An antibody binding this site has to cover exposed hydrocarbon while accommodating the charges around it. Leucine, valine and methionine sit on helices among aspartates and glutamates, and the adjoining loops add lysines and more acid. Burying a nonpolar side chain generally pays, but stripping water from its charged neighbor is costly unless a polar partner takes the water's place.

The target was a protein sequence from Photorhabdus luminescens subsp. laumondii TTO1: MPTQSDIFTAIKNRILMMKDIEEEEITPESYFISLKFDSLDYVEIQVFVLETYGIMLKAELFSDHSISTLDELTNYVKSKL

The starting design was an antibody Fv: VH: QVQLQESGPGLVKPSETLSLTCTVSGFSVSTGFWHWVRQAPGKGLEWLGVILNDKFTNYNTPFTSRLTISVDTSKNQFSLKLSSVTAADTAVYYCARIDHLDPPHWGQGTLVTVSS VL: EIVLTQSPDFQSVTPKEKVTITCRASQSVGEGLHWYQQKPDQSPKLLIKHASTLMSGIPSRFSGSGSGTDFTLTINSLEAEDAATYYCQQSNLLPATFGQGTKLEIK

This is the structural model for those sequences.
């Protein structure tokens, strides 16, 4: 059973592969908009979470601002395990 | 060096299925984002859809019932099938790799004409 | 769907002059606006990504600006080889969408 810390770290590491940003710029409070996520970035995170945890993230979660930060995403993923 | 090349029939009859293949060299088709884009003669560019990591697709809304994008990892190819074509589907079709950090790579394009 | 409207549709331009092409989005795309050049019988070529970042190998006479809904591509001191059709493209939302294009010809 992954911990919230395990989930956060996995997502952070994926983002570091996707964006030209420093590890120190990614915190639990980081907003996806501030990390300059585009449509392909959101798709890749949706697919990563589905493949890693079996959880389907609907695009509406991001577009209606139910999930805006890494911490909100991590908590959502944890709550569905 | 990543290279993409479209191939397939240049003429397709109305109501039949348009089928194209993009052959990829220099990079594995099993990872990343692989797109199809088309351009009707004298018109602008229209994005059709994308496949991520050989299985996850997102299609432009008008095409969701007619379009299939798939991957053949053994041949390092990805493909487009568009069913029930009409003359409105006549276009130059491009395959492309458009990903997060990498510069985009486009195929040369192939004209497909839908005609009796 | 985000509609991108370019202006002008067509422009005939004297070499060495400055050219400005605009792109207006139907809703904000932040900086997720890109500029492509397409010459006859060729695939599109990315010139500028994220509104203002010039791609490697693209001449410095090309520049881009804007954010939100209003964007500009500028060609400073036009060269004959710049005759082409130019498209803006947004990546903020799927489906990816393109402007209708701006055709530049050389007088």
């Amino acid at each position: 059973m992954p911990t919230q810390s395990d989930i956060f770290t996995a997502i952070k590491n994926r983002i570091l592969m996707m964006k030209d940003i420093e590890e120190e710029e990614i915190t639990p409070e980081s907003y996806f908009i501030s990390l300059k996520f585009d449509s392909l970035d959101y798709v890749e995170i949706q697919v990563f979470v589905l493949e890693t945890y079996g959880i389907m993230l609907k695009a509406e979660l991001f577009s209606d601002h139910s999930i805006s930060t890494l911490d909100e995403l991590t908590n959502y993923v944890k709550s569905k395990l | 060096q990543v290279q993409l090349q479209e191939s397939g029939p240049g003429l397709v009859k109305p109501s039949e299925t348009l089928s194209l293949t993009c052959t990829v060299s220099g990079f594995s088709v099993s990872t990343g984002f692989w797109h199809w884009v088309r351009q009707a003669p004298g018109k602008g560019l229209e994005w059709l859809g994308v496949i991520l990591n050989d299985k996850f697709t997102n299609y432009n809304t008008p095409f969701t019932s007619r379009l299939t994008i798939s991957v053949d990892t053994s041949k390092n190819q990805f493909s487009l099938k568009l069913s029930s074509v009409t003359a409105a589907d006549t276009a130059v079709y491009y395959c492309a790799r458009i990903d997060h950090l990498d510069p985009p790579h486009w195929g040369q394009g192939t004209l497909v004409t839908v005609s009796s | 769907e985000i509609v991108l409207t370019q202006s002008p549709d067509f422009q005939s331009v004297t070499p060495k002059e400055k050219v400005t092409i605009t792109c207006r989005a139907s809703q904000s795309v932040g900086e997720g606006l890109h500029w492509y050049q397409q010459k006859p019988d060729q695939s599109p070529k990315l010139l500028i990504k994220h509104a203002s970042t010039l791609m490697s190998g693209i001449p410095s006479r090309f520049s881009g600006s804007g954010s939100g809904t209003d964007f500009t591509l500028t060609i400073n001191s036009l060269e004959a080889e710049d005759a082409a059709t130019y498209y803006c493209q947004q990546s903020n939302l799927l489906p990816a969408t393109f402007g209708q294009g701006t055709k530049l010809e050389i007088k």

All structures and outcomes here were computed predictions, and none was measured at the bench. Numbering runs sequentially along each chain. Antibody residues carry VH or VL, and those without a prefix belong to the target.

At the start, VH F33 lay against L40, V43 and E44, while VH H100 and VH L101 in CDR-H3 covered the area around M18. CDR-L3 met S39, and salt bridges joined VH K55 to E51 and VL E31 to K36. Each candidate made a single change to the best design so far, the incumbent, and was compared with it.

The first candidate, N to Y at position 53 of VH, was predicted to impair binding. The asparagine in CDR-H2 had no stable contact, whereas tyrosine hydrogen-bonded to R14 and E44 and rested against the latter. Those added contacts did not explain the setback, and the starting design stayed.

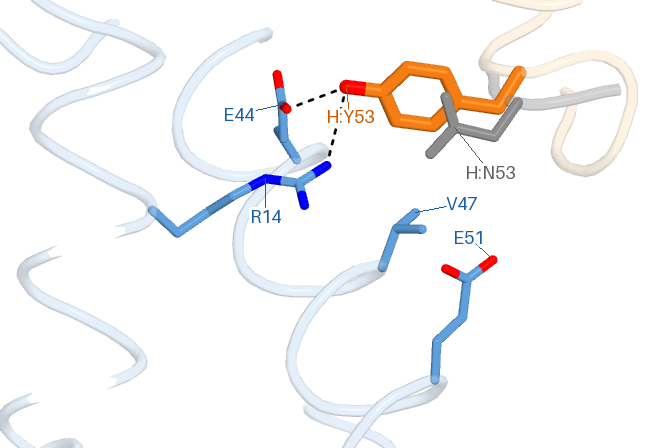
N to Y at VH position 53, with the old side chain in gray, the new one in orange, and target residues R14, E44, V47 and E51 in blue. Here and below, any dashes link polar atoms that lie close in one sampled model; the text goes by what most predictions agree on, which may be fewer bonds.

Changing L to F at position 94 of VL was predicted to improve binding. Leucine had reached only S39 from CDR-L3, but phenylalanine also lay against L40 and V43. The larger ring probably covered more of the helix's nonpolar face. This candidate became the incumbent.

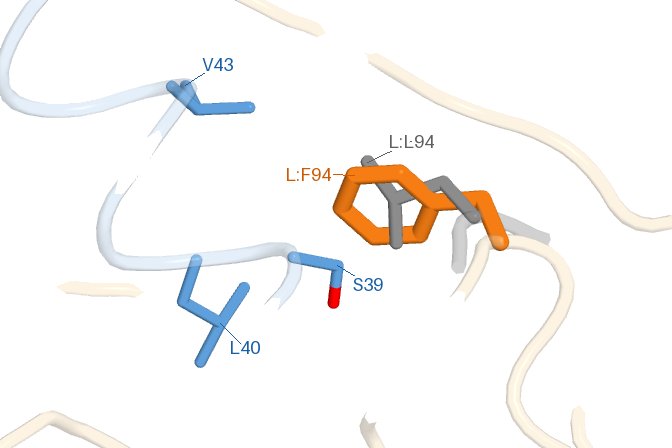
L to F at VL position 94, beside S39, L40 and V43.

With L to Y at position 101 of VH, predicted binding was sharply reduced. Leucine had fitted against M18, K19 and D20. The tyrosine variant could not be placed reliably on the target, so crowding by the ring was only a possible explanation. Leucine was retained.

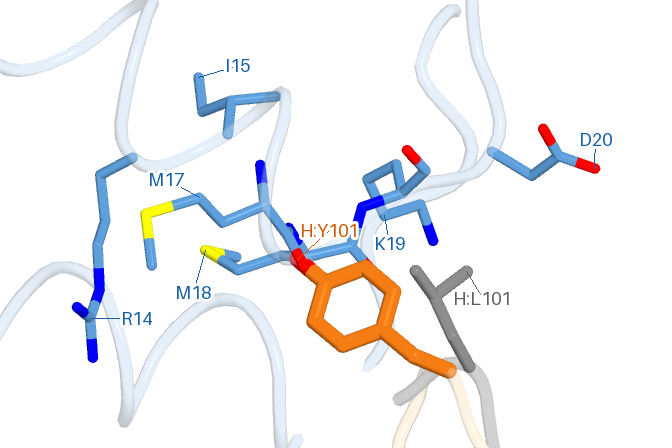
L to Y at VH position 101, overlaid on the earlier design's pose near M18, K19 and D20.

G to N at position 32 of VL was expected to help, and it was carried forward. Glycine had made no lasting contact from CDR-L1. Asparagine hydrogen-bonded to the backbone of F37 and leaned on D38, suggesting that a short, neutral amide suited this loop by supplying a polar partner without adding charge.

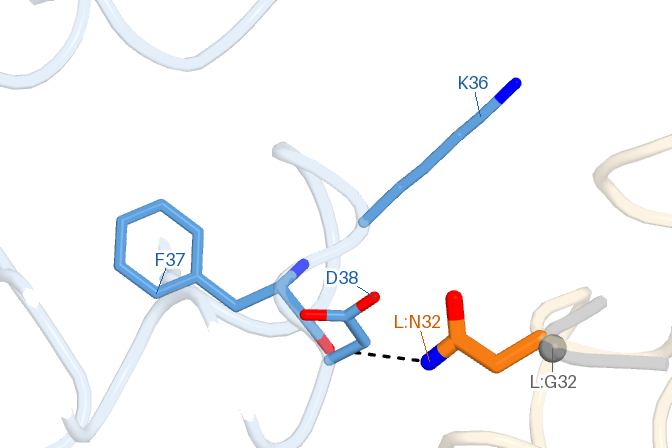
G to N at VL position 32, with K36, F37 and D38.

For F to L at position 33 of VH, the predicted effect was strongly negative. The CDR-H1 ring had covered L40 and V43 in the incumbent, while leucine touched L40 and E44. Nearby, VH L52 and VH N53 gained contacts, but VH K55 lost its salt bridge to E51. The ring may have both covered the nonpolar patch and helped position the neighboring loop.

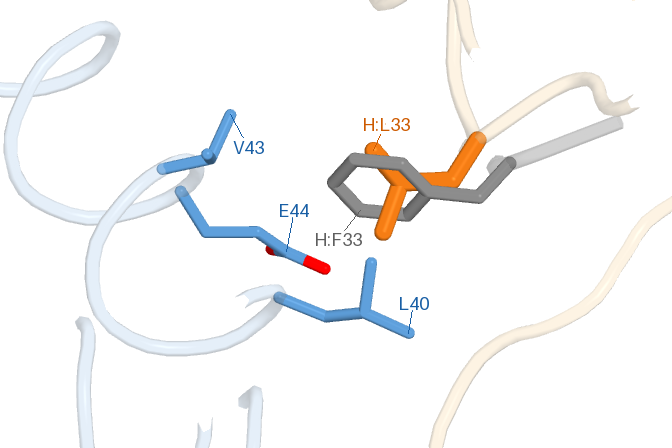
F to L at VH position 33, next to L40, V43 and E44.

Predicted binding was essentially unchanged by L to K at position 101 of VH. Where leucine had rested on M18, K19 and D20, lysine kept the K19 contact, hydrogen-bonded to the L16 backbone and paired its own backbone with that of M18. Other contacts shifted too, with VH H100 trading a hydrogen bond to E44 for one to D38. Gains and losses may have canceled, and the incumbent stood.

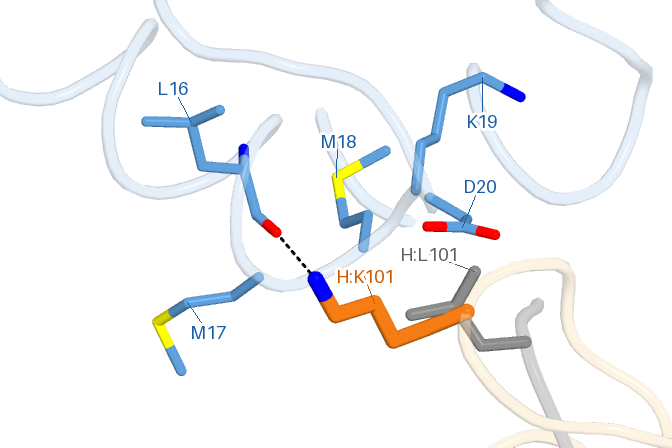
L to K at VH position 101, with the target stretch from L16 to D20.

Switching K to D at position 55 of VH was expected to hurt. This CDR-H2 lysine had lain along V47 and E51, forming a salt bridge with the glutamate. Aspartate still touched V47 but brought a negative charge close to E51, probably turning attraction into repulsion.

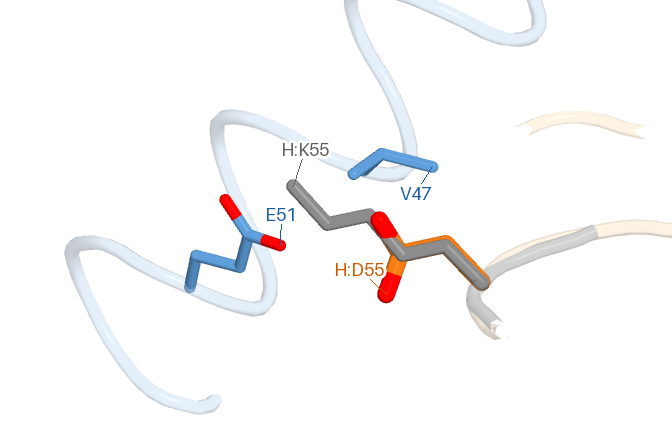
K to D at VH position 55, near V47 and E51.

N to D at position 32 of VL was predicted to impair binding severely. Aspartate remained against D38 but lost asparagine's hydrogen bond to the F37 backbone. The two side chains are almost the same shape, so the likely causes were the missing hydrogen-bond donor and the like charge beside D38.

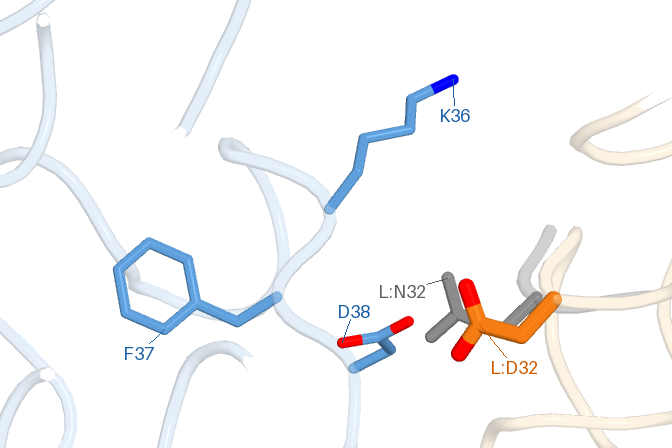
N to D at VL position 32, alongside K36, F37 and D38.

The candidate with N to K at position 32 of VL had greatly reduced predicted binding. Lysine preserved both the hydrogen bond to the F37 backbone and the D38 contact, and it added packing against F37, so the contacts alone did not account for the result. Perhaps its length or the cost of burying its charge outweighed any attraction to D38. Asparagine stayed.

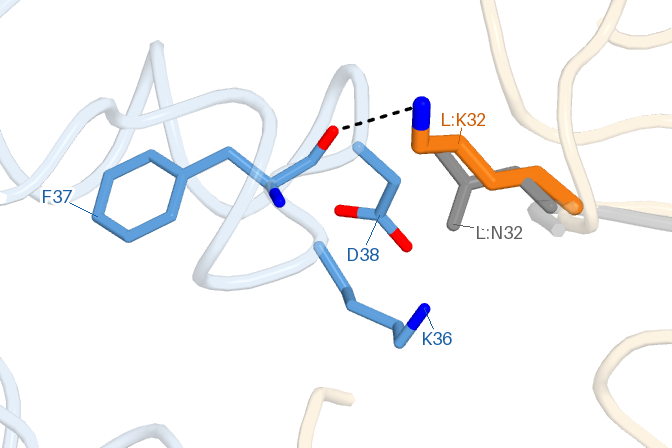
N to K at VL position 32, shown with K36, F37 and D38.

Changing A to W at position 96 of VL had a positive predicted effect. Alanine had not engaged the target consistently, whereas tryptophan hydrogen-bonded to S39 and pressed against L40. An indole offers an NH donor on a broad nonpolar ring, a plausible match for a serine beside a leucine. This CDR-L3 change joined VL F94 and VL N32 in the incumbent.

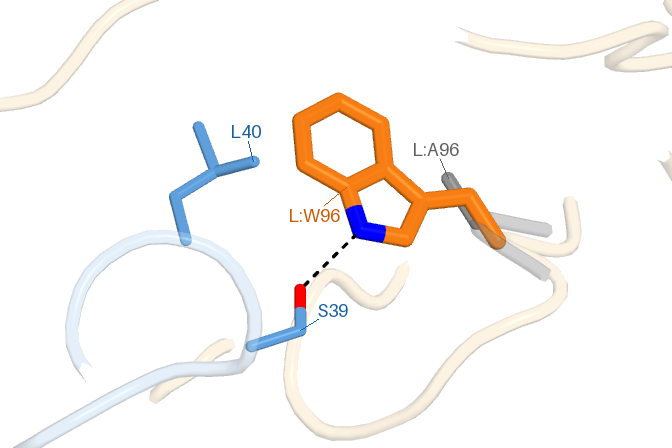
A to W at VL position 96, beside S39 and L40.

H to G at position 100 of VH left predicted binding about the same. Histidine had touched M18, L40, D41 and E44 and hydrogen-bonded to D41, and glycine maintained none of this. The contacts did not explain the tolerance, a reminder that a well-connected residue need not contribute much overall. The incumbent kept histidine.

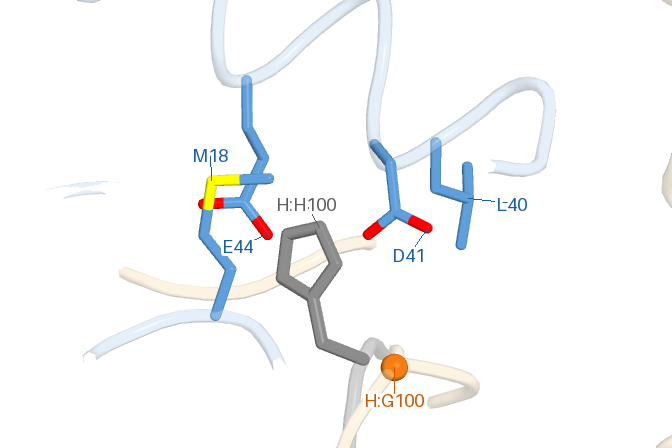
H to G at VH position 100, with M18, L40, D41 and E44.

The predicted effect of D to N at position 99 of VH was neutral. Both side chains only grazed L40, so the charge at this CDR-H3 position seemed to matter little. The change was not adopted.

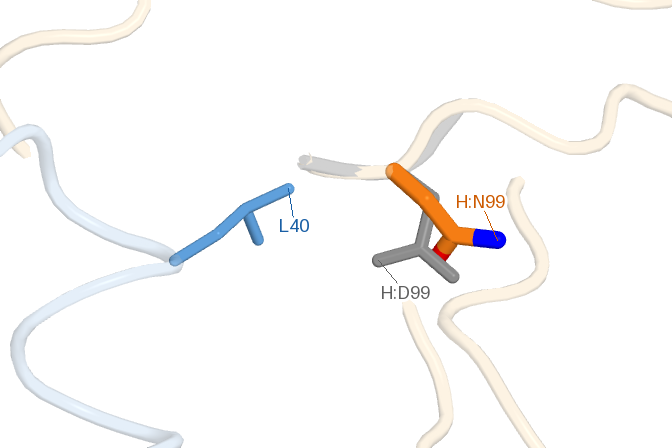
D to N at VH position 99, near L40.

F to H at position 94 of VL was expected to hurt badly. Histidine stayed against S39 and hydrogen-bonded to it, but gave up phenylalanine's contacts with L40 and V43. VL S91 also lost a hydrogen bond to D38, and VL E31 its packing against K36. A smaller, polar ring was apparently a poor cover for the hydrophobic patch.

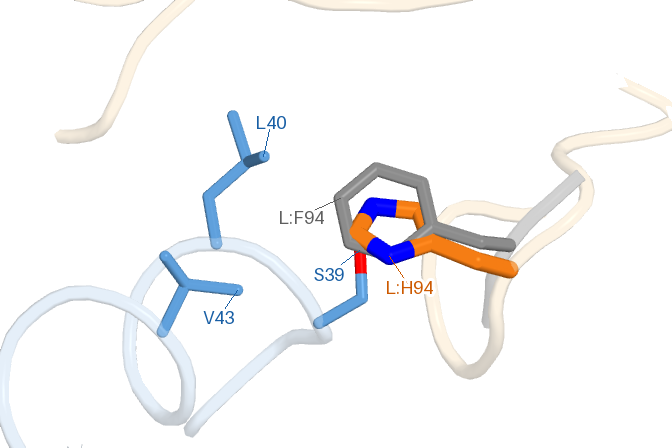
F to H at VL position 94, next to S39, L40 and V43.

Predicted binding fell with L to I at position 52 of VH. Leucine had only brushed V43, E44 and V47, while isoleucine settled against V43. Meanwhile VH F56 moved from V43 to V47 and L50, and VH K55 lost its packing against V47 and E51. Branching closer to the backbone may have disturbed the fit of CDR-H2.

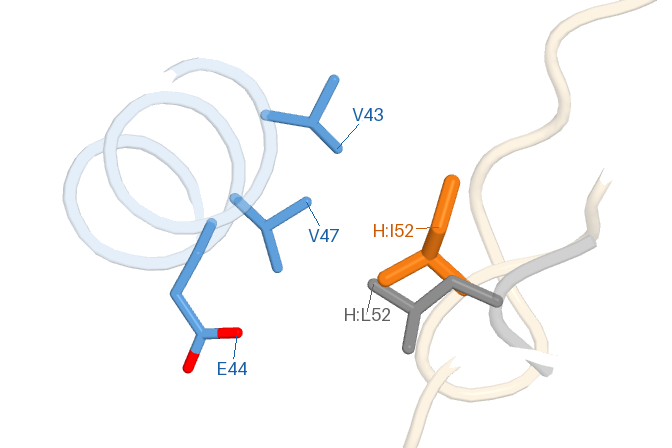
L to I at VH position 52, with V43, E44 and V47.

For F to S at position 56 of VH, the prediction was a large loss of binding. Phenylalanine had rested on V43, and serine found no consistent partner. Although VH L52 picked up contact with V43, VH K55 lost its packing and its salt bridge to E51. The ring probably supported that arrangement as well as covering the valine.

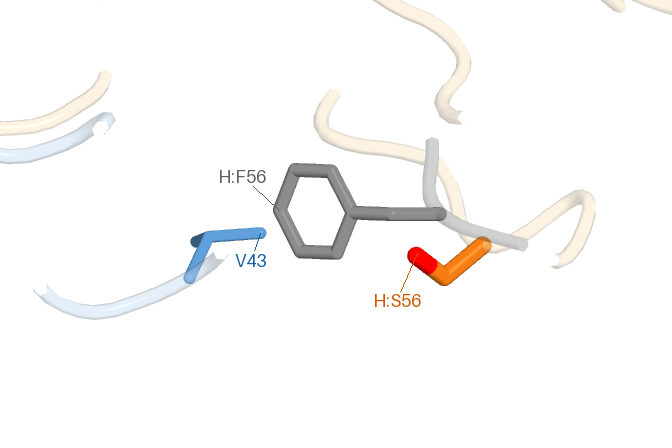
F to S at VH position 56, beside V43.

Changing F to T at position 94 of VL was predicted to impair binding. In place of a ring spanning S39, L40 and V43, threonine merely skimmed S39, and the backbone hydrogen bond between VL N92 and S39 disappeared. Like leucine and histidine, threonine missed L40 and V43, supporting the idea that reaching them was phenylalanine's advantage.

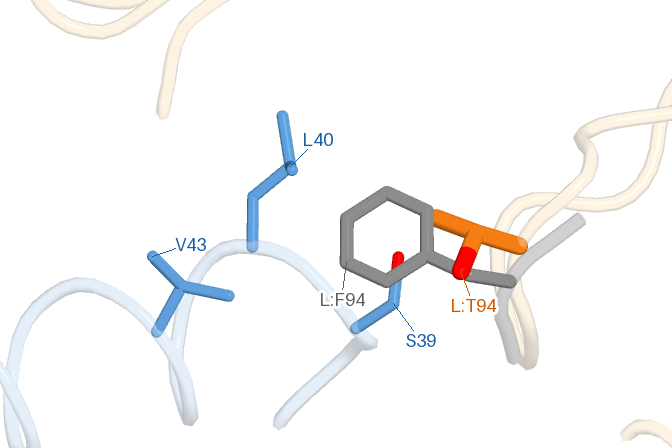
F to T at VL position 94, shown with S39, L40 and V43.

E to L at position 31 of VL was expected neither to help nor to hurt. Leucine kept glutamate's packing against K36 without the salt bridge, suggesting that this charge pair added little, perhaps because water competed for it. Glutamate remained.

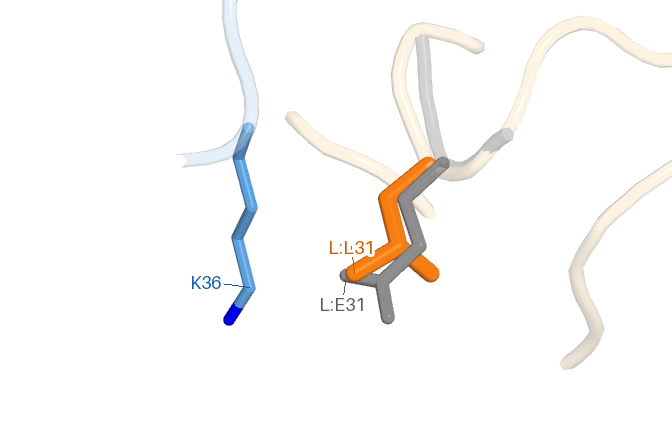
E to L at VL position 31, next to K36.

With N to Q at position 92 of VL, predicted binding was effectively unchanged. Both residues hydrogen-bonded to S39 backbone to backbone, which presumably made side-chain length unimportant. The incumbent stood.

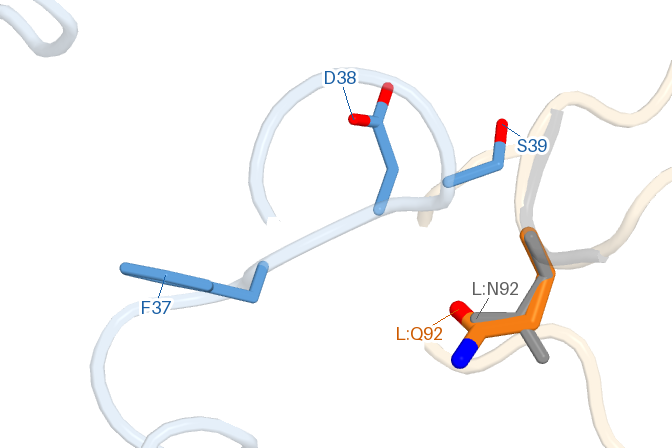
N to Q at VL position 92, near F37, D38 and S39.

The best design overall combined G to N at position 32, L to F at position 94 and A to W at position 96, all in VL. Its interface was modeled with confidence, and its predicted binding was greatly improved over the start.

Its sequence was: VH: QVQLQESGPGLVKPSETLSLTCTVSGFSVSTGFWHWVRQAPGKGLEWLGVILNDKFTNYNTPFTSRLTISVDTSKNQFSLKLSSVTAADTAVYYCARIDHLDPPHWGQGTLVTVSS VL: EIVLTQSPDFQSVTPKEKVTITCRASQSVGENLHWYQQKPDQSPKLLIKHASTLMSGIPSRFSGSGSGTDFTLTINSLEAEDAATYYCQQSNLFPWTFGQGTKLEIK

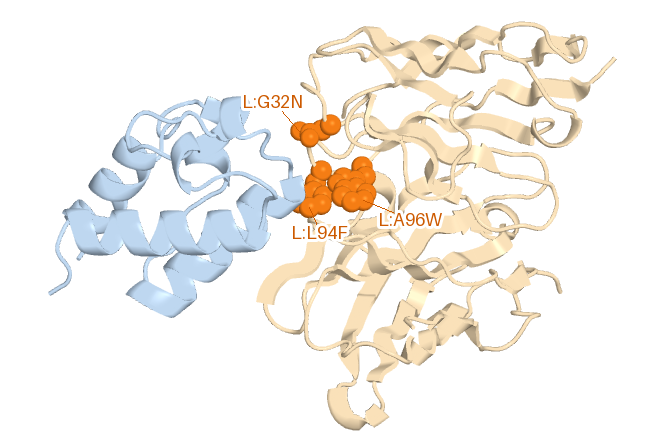
The whole final complex, with the target in pale blue, the antibody in pale orange and the side chains that differ from the start as orange spheres.

For this target, the predictions favored large aromatic side chains over L40 and V43, supplied by VH F33, VH F56, VL F94 and VL W96. Around that patch, they preferred a neutral amide at VL position 32 for the F37 backbone and a lysine at VH position 55 facing E51. S39 was held by VL W96 and the backbones of VL S91 and VL N92. The changes tried at VH positions 99 and 100 and VL positions 31 and 92 made little difference, and VH position 101 accepted leucine or lysine.

The predictions argued against tyrosine at VH position 53 or 101, isoleucine at VH position 52 and an acid facing E51. They also strongly disfavored either aspartate or lysine beside D38 at VL position 32, and consistently penalized trading the phenylalanines over the nonpolar patch for smaller or more polar side chains.